The starting design is a 63-residue minibinder set against an L,D-TPase catalytic domain-containing protein from Bacillales.

Target sequence: MDYNYHIGVSFPTNRDKKGIMKMYNSSGVLVFGPVDALGRGSNATENGNDHTQWKKKYADIPTGEYETTVIAANTPESSYGPHKRVWLNPAISGNAKIAETAGRDEILIHGGNLTTDTSLPWYPLRPTLGCIRLENSNQKKLIDAISALGGGTGYITINNV

Starting binder: DLFDDEDDEGTRFFRDMLENKLGGDENSPEYQAMKQHYLDYKRDRRKYREKGLPFNPKPFLRF

In silico complex, binder last:
Amino acid sequence: MDYNYHIGVSFPTNRDKKGIMKMYNSSGVLVFGPVDALGRGSNATENGNDHTQWKKKYADIPTGEYETTVIAANTPESSYGPHKRVWLNPAISGNAKIAETAGRDEILIHGGNLTTDTSLPWYPLRPTLGCIRLENSNQKKLIDAISALGGGTGYITINNV
Amino acid sequence: DLFDDEDDEGTRFFRDMLENKLGGDENSPEYQAMKQHYLDYKRDRRKYREKGLPFNPKPFLRF
């Protein structure tokens, strides 16, 4: 399967901390990043307290691989930012595939409102309901870079480091 | 008081998240992040109503 671009994300095992996102063209040349990314979900799982249960809705984004496409911006900007989103679907391999089989879906890369609390480990980003968040300016740069490569289907690799 | 008198799907969602799922621990960073999302929700709901636009809570409950 030929992909137009490849997004690589490396998260600390402690998902309270930000990871790093990069993107490469089909020749393996870096064309976006490095930028900060947050793959921290919410403690609002079924038991209410454990975001590390990545098979559960709202938890940390799993490691593994997904196909990616750009989808339209929509409301609300507070949740997603003003820019287009990257949809992670379908899962290709790894824990991503296991999580999808368990029912995990609606996984995106998007922007959105930030925290002003400098004491938080994810500052200035905020946790999501199970997605990857970038700052809005970096989300714009990501979408513009994908567009410059002709769009279409890419893939993302998500690792813990 | 953080919660208003509204009985819409969004208010029910955020009350469940803040009071039940997060155990009501206002000191946790998780509670504070969720509270910020709820404040965004309330502000956006107000903006739609002030403009006379229909407000659908569902898109605002994904972030």
């Amino acid at each position: 399967m030929d992909y137009n671009y490849h997004i690589g994300v490396s998260f600390p095992t402690n998902r309270d901390k930000k990871g790093i996102m990069k993107m490469y063209n089909s020749s393996g040349v870096l064309v976006f990043g490095p930028v900060d990314a947050l793959g921290r979900g919410s403690n609002a799982t079924e038991n209410g307290n454990d975001h590390t249960q990545w098979k559960k809705k709202y938890a940390d984004i799993p490691t593994g691989e997904y196909e990616t496409t750009v989808i339209a911006a929509n409301t609300p900007e507070s949740s997603y930012g003003p820019h287009k989103r990257v949809w992670l679907n379908p899962a290709i391999s790894g824990n991503a595939k296991i999580a999808e089989t368990a029912g995990r879906d609606e996984i995106l890369i998007h922007g959105g409102n930030l925290t002003t609390d400098t004491s938080l480990p994810w500052y200035p980003l905020r946790p999501t309901l199970g997605c990857i968040r970038l700052e809005n300016s970096n989300q714009k740069k990501l979408i513009d870079a994908i567009s410059a490569l002709g769009g279409g289907t890419g893939y993302i690799t998500i690792n813990n480091v | 008081d953080l919660f208003d008198d509204e009985d819409d799907e969004g208010t029910r969602f955020f009350r469940d998240m803040l009071e039940n799922k997060l155990g009501g621990d206002e000191n946790s960073p998780e509670y504070q992040a969720m509270k910020q999302h709820y404040l965004d929700y309330k502000r956006d709901r107000r903006k739609y109503r002030e403009k006379g636009l229909p407000f659908n809570p569902k898109p605002f409950l994904r972030f």

All structures and binding outcomes here are computed predictions, not measurements.

The binder's second helix supplies much of the interface, lying across target loops and forming salt bridges from E30 to target R40 and from D40 to target R126. The first helix rests against target N43, A44 and Y58. The third helix and terminal F63 meet the region around target P76, S79, Y80 and L129.

## Trial 1: E30D and Q36L

E30D shortens an acid that pairs with target R40 and hydrogen-bonds to N43, while Q36L replaces an amide bonded to target T115. In silico, affinity improves over the start, and both mutations are kept. D30 retains the salt bridge, and L36 lies against target T115 and R126. Either change could account for the gain.

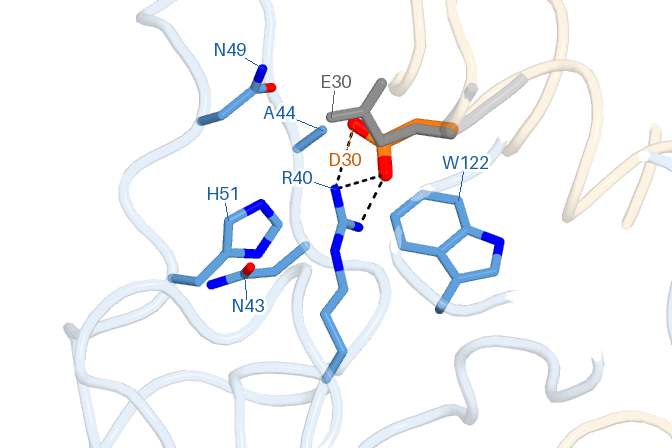
E30D near target R40, N43 and A44, with the old side chain gray, the new one orange and target residues blue. Dashes in these pictures mark polar contacts in a single prediction; the description keeps to bonds found in a majority of the models.

## Trial 2: D40N

D40N neutralizes the aspartate that pairs with target R126 and hydrogen-bonds to N113. The variant is predicted to lose much of its affinity and is dropped. No reliable bound arrangement emerges. Because asparagine is nearly the same size, the missing charge is the likely cause.

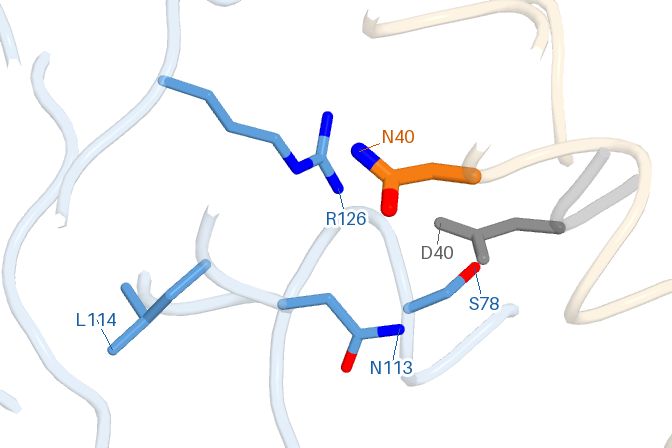
D40N beside target S78, N113 and R126.

## Trial 3: Q32R

Q32R puts a positive charge at a second-helix position with no steady target contact. The binder is now expected to bind more readily, and the mutation is carried forward. R32 reaches target D117, and this added salt bridge probably explains the improvement.

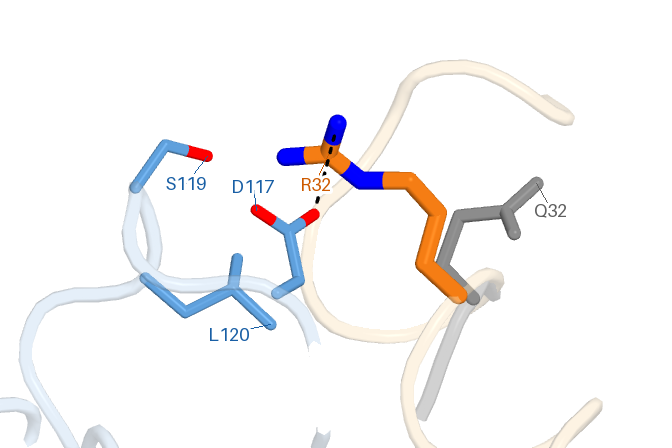
Q32R with target D117, S119 and L120.

## Trial 4: A33L

A33L enlarges the alanine resting on target P127. For this binder, the change greatly hinders predicted binding, so alanine stays. Leucine touches target R126 as well as P127, but binder P59 loses its backbone hydrogen bond to target Y80. The extra bulk may shift how the whole binder sits.

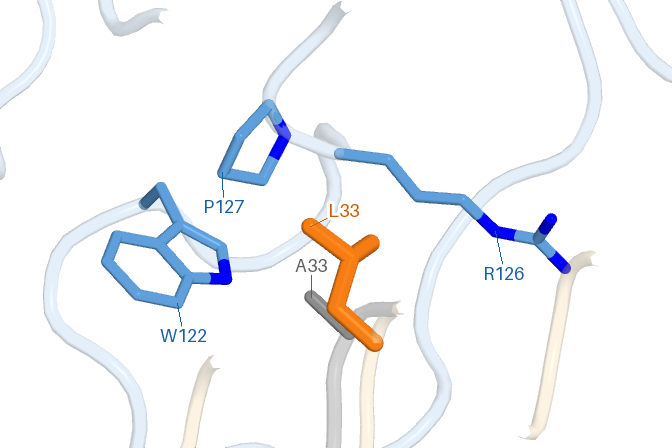
A33L beside target W122, R126 and P127.

## Trial 5: D44L

D44L replaces an aspartate that hydrogen-bonds to target S78. With leucine in place, the modelled binder falls far short of the best design so far and has no dependable placement. Leucine's side chain cannot hydrogen-bond, suggesting that the polar contact matters.

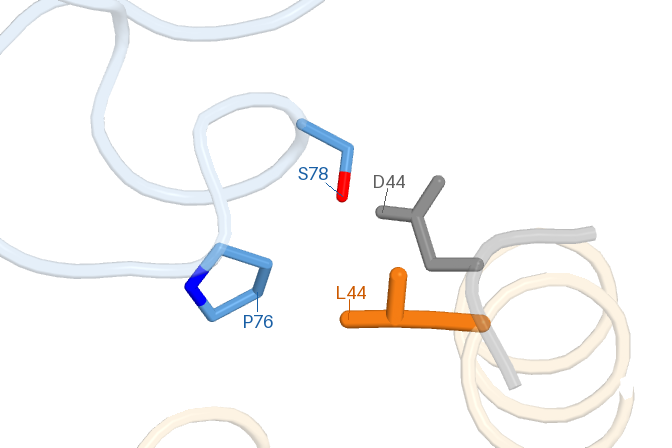
D44L near target P76 and S78.

## Trial 6: D40Q and F60I

D40Q removes the charge facing target R126, and F60I replaces the ring lying on target P76. Computed affinity declines sharply, and the complex cannot be modelled with confidence. This agrees with D40N, although the two mutations' effects cannot be separated.

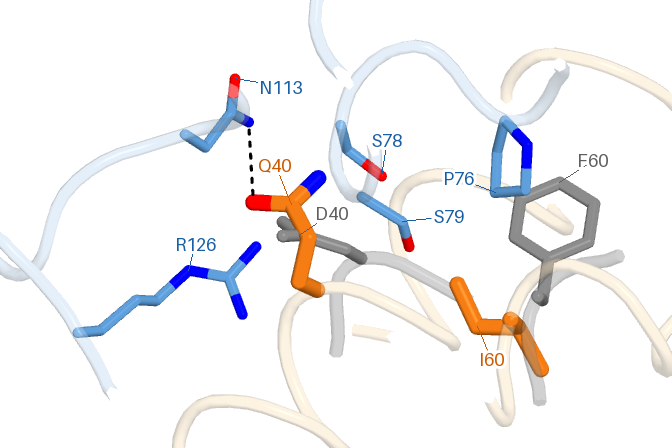
D40Q and F60I with target P76, N113 and R126.

## Trial 7: F63M

F63M changes the terminal residue, whose ring touches target S79, T128 and L129. The variant gains substantially in predicted affinity and becomes the best design so far. M63 keeps the backbone hydrogen bonds to target Y80 and L129 and now also nestles against Y80, while binder F13 gains contact with L129. Flexible methionine may fit this surface better than a rigid ring.

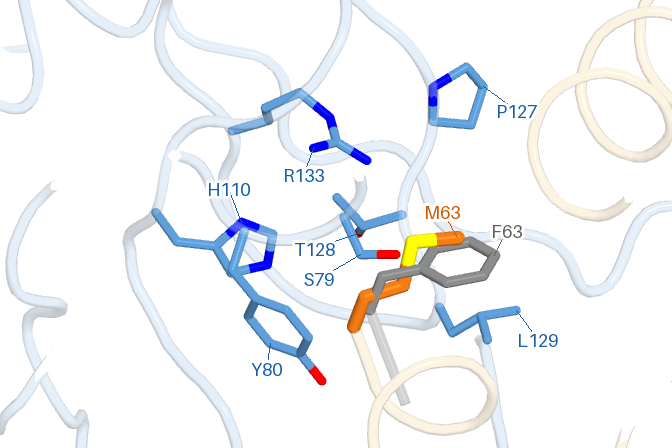
F63M among target S79, Y80, T128 and L129.

## Trial 8: F60M

F60M makes the same exchange at the ring touching target P76. The binder is now predicted to bind far less readily, so F60 stays. Methionine reaches target P76 and S79, but binder P59 loses contact with P76, and binder H37 no longer rests against target R126. Despite new contacts elsewhere, the ring may seat the binder better.

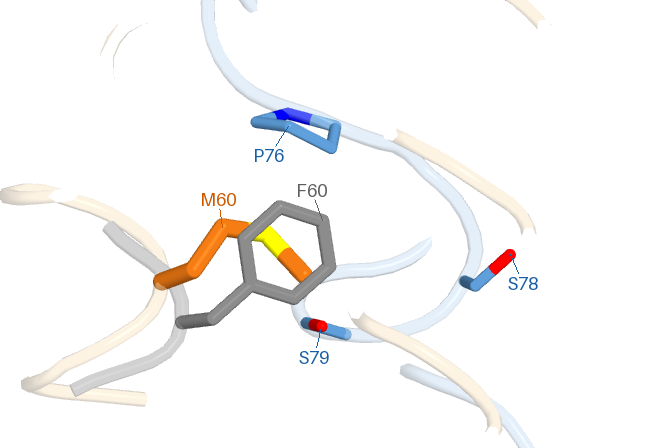
F60M beside target P76, S78 and S79.

## Trial 9: R62K

R62K exchanges the arginine paired with target E106 for another positive residue. The change is about neutral for computed binding and is not kept. Lysine preserves the salt bridge, consistent with a tolerant position.

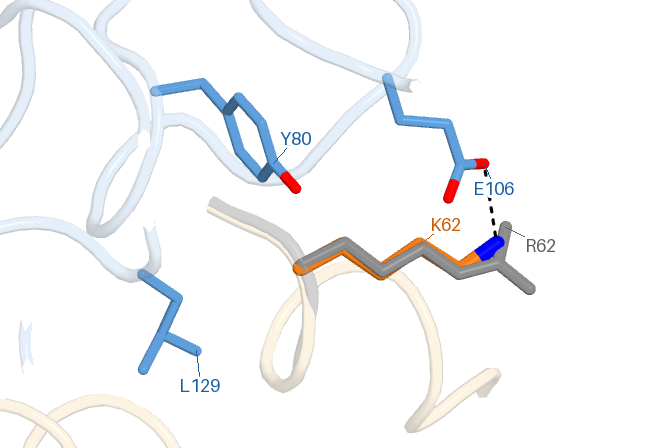
R62K with target Y80, E106 and L129.

## Trial 10: D44S and M63L

D44S shortens the partner of target S78, and M63L branches the side chain touching target S79, Y80 and L129. With both in place, the binder is predicted to trail the best design so far by a wide margin. No trustworthy complex results. Serine may be too short or leucine the wrong shape, but neither is tested alone.

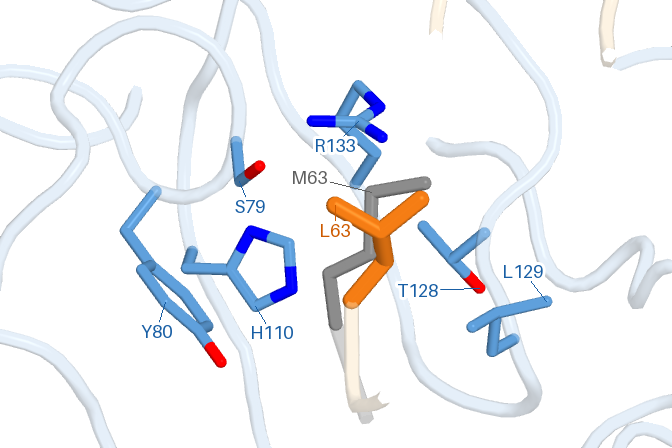
M63L among target S79, Y80 and L129.

## Trial 11: H37Y and F60S

H37Y enlarges a histidine hydrogen-bonded to target R126 and the P127 backbone, while F60S removes the ring on target P76. In silico, affinity drops steeply, and both are discarded. Y37 keeps the P127 bond but trades R126 for target R133, and S60 still touches P76. The lost R126 contact or serine's smaller surface could be responsible.

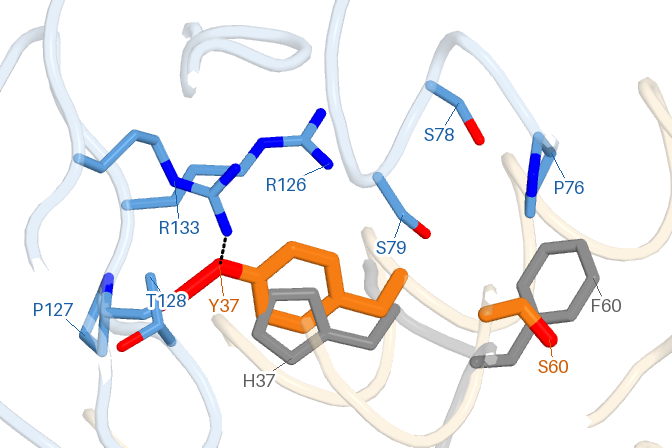
H37Y and F60S with target P76, R126, P127 and R133.

## Trial 12: D30E and M63F

D30E and M63F restore the starting residues at the salt bridge to target R40 and the terminal contact with target Y80. The variant loses considerable predicted affinity. E30 still pairs with R40, whereas F63 lacks methionine's packing and backbone bond with Y80. This fits trial 7, though E30 may contribute.

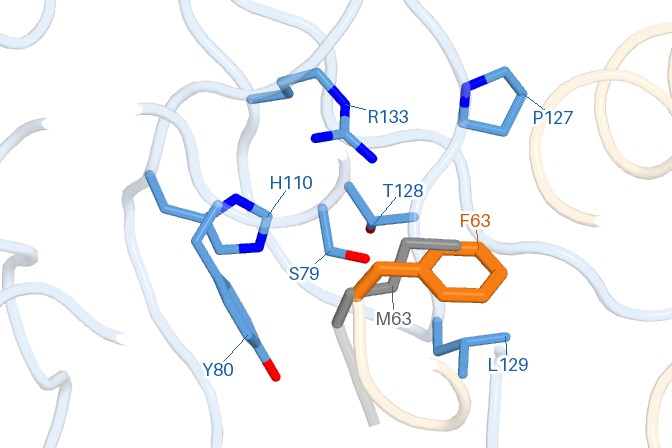
M63F near target S79, Y80, T128 and L129.

## Trial 13: R32M and D44E

R32M removes the charge paired with target D117, and D44E lengthens the acid bonded to target S78. The binder is now expected to bind much less readily. Both new residues only graze those partners, suggesting that charge matters at position 32 and length at 44, in unknown proportions.

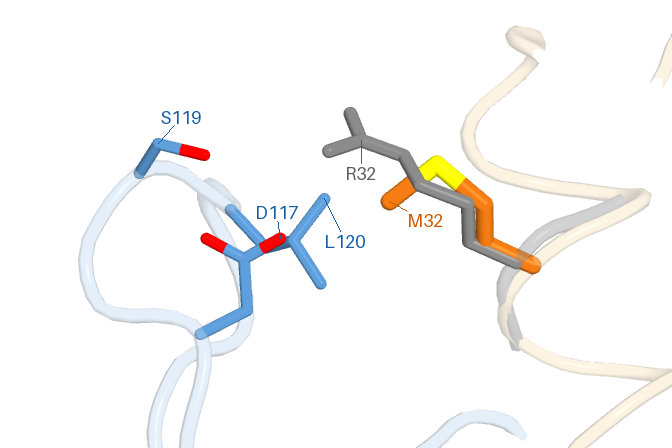
R32M beside target D117, S119 and L120.

## Trial 14: P59A

P59A removes a third-helix proline that lies against target T75, P76 and Y80. The mutation strongly hinders modelled binding and is dropped. Alanine scarcely reaches these residues, and binder M63 loses its backbone bond to target L129. Proline probably both fills this surface and positions the binder's end.

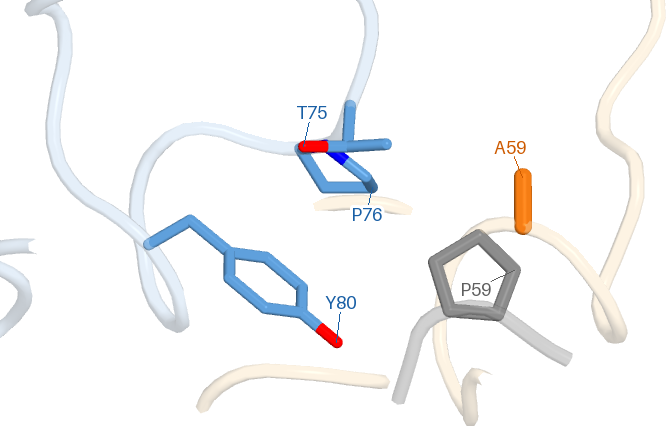
P59A with target T75, P76 and Y80.

## Trial 15: D30I and M34W

D30I removes the acid paired with target R40, and M34W enlarges a residue that only brushes target S42 and L129. With these in place, the binder appears in the model to fall well below the best design so far. W34 contacts target S42, Y58 and L129, but the R40 salt bridge disappears, as does binder H37's bond to target P127. Lost charge, added bulk or both may outweigh the new contacts.

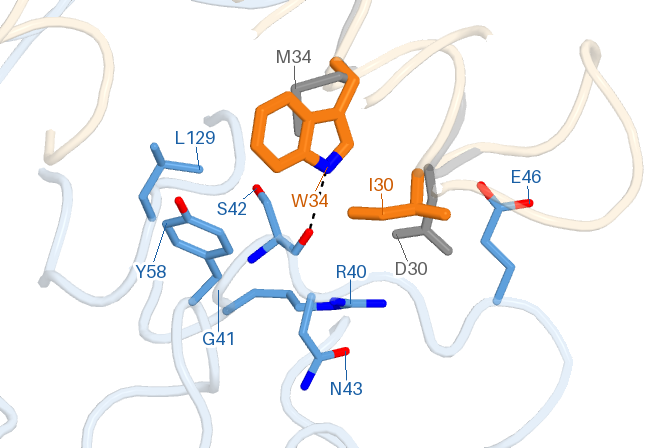
D30I and M34W near target R40, S42, Y58 and L129.

## Trial 16: L36D

L36D puts an acid in place of the leucine touching target T115 and R126. Computed affinity is on par with the best design so far, which keeps leucine. D36 touches R126 without forming a salt bridge, so a hydrophobic side chain seems unnecessary here.

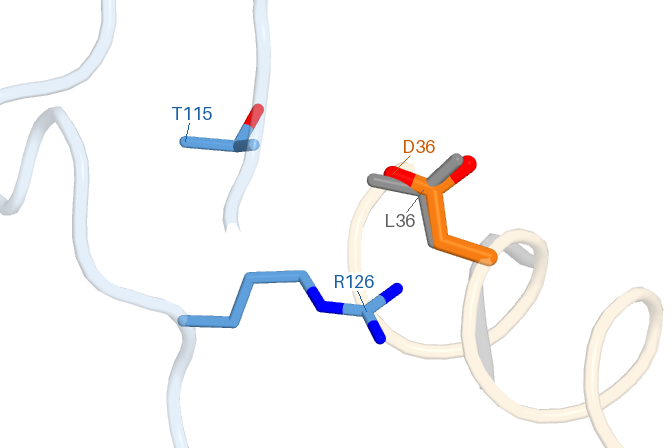
L36D beside target T115 and R126.

## Trial 17: R62Q

R62Q neutralizes the partner of target E106. The variant roughly keeps its predicted affinity, and arginine is retained. Glutamine makes only glancing contacts, suggesting that this salt bridge contributes little.

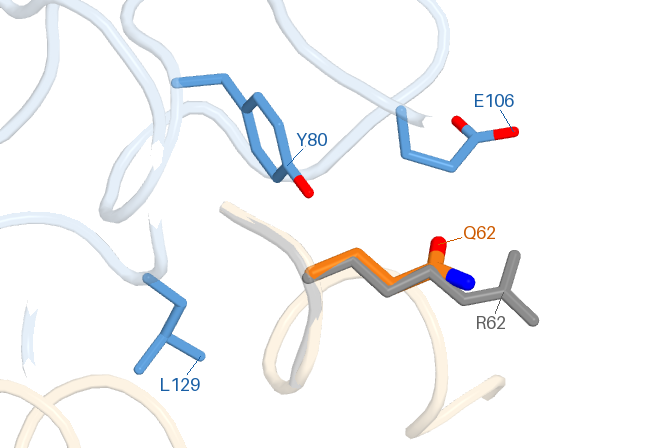
R62Q with target Y80, E106 and L129.

## The resulting design

The best design overall carries E30D, Q32R, Q36L and F63M, and is predicted to bind far better than the start.

Final binder: DLFDDEDDEGTRFFRDMLENKLGGDENSPDYRAMKLHYLDYKRDRRKYREKGLPFNPKPFLRM

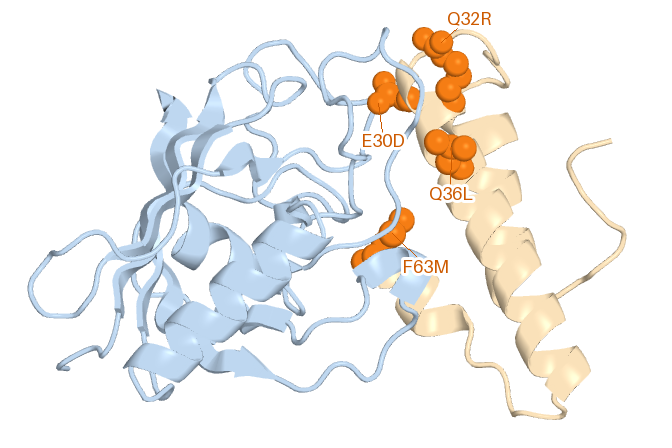
The final complex, with the target pale blue, the binder pale orange and side chains that differ from the start as orange spheres.

Along the binder's second helix, the predictions favor closely matched polar side chains: aspartate at 40 for target R126 and N113, aspartate at 44 for target S78, and arginine at 32 for target D117. They also favor a small residue at 33, against target P127. Aspartate at 30, facing target R40, and histidine at 37, facing R126 and P127, are supported only by paired mutations.

At the binder's end, the predictions favor nonpolar residues of particular shapes: proline at 59 and phenylalanine at 60 around target P76, and methionine at 63 against target Y80 and L129. Binder positions 36 and 62 tolerate the single substitutions tried. The changes to avoid are neutralizing D40, making position 44 hydrophobic, enlarging A33, and removing the rings at 59 or 60.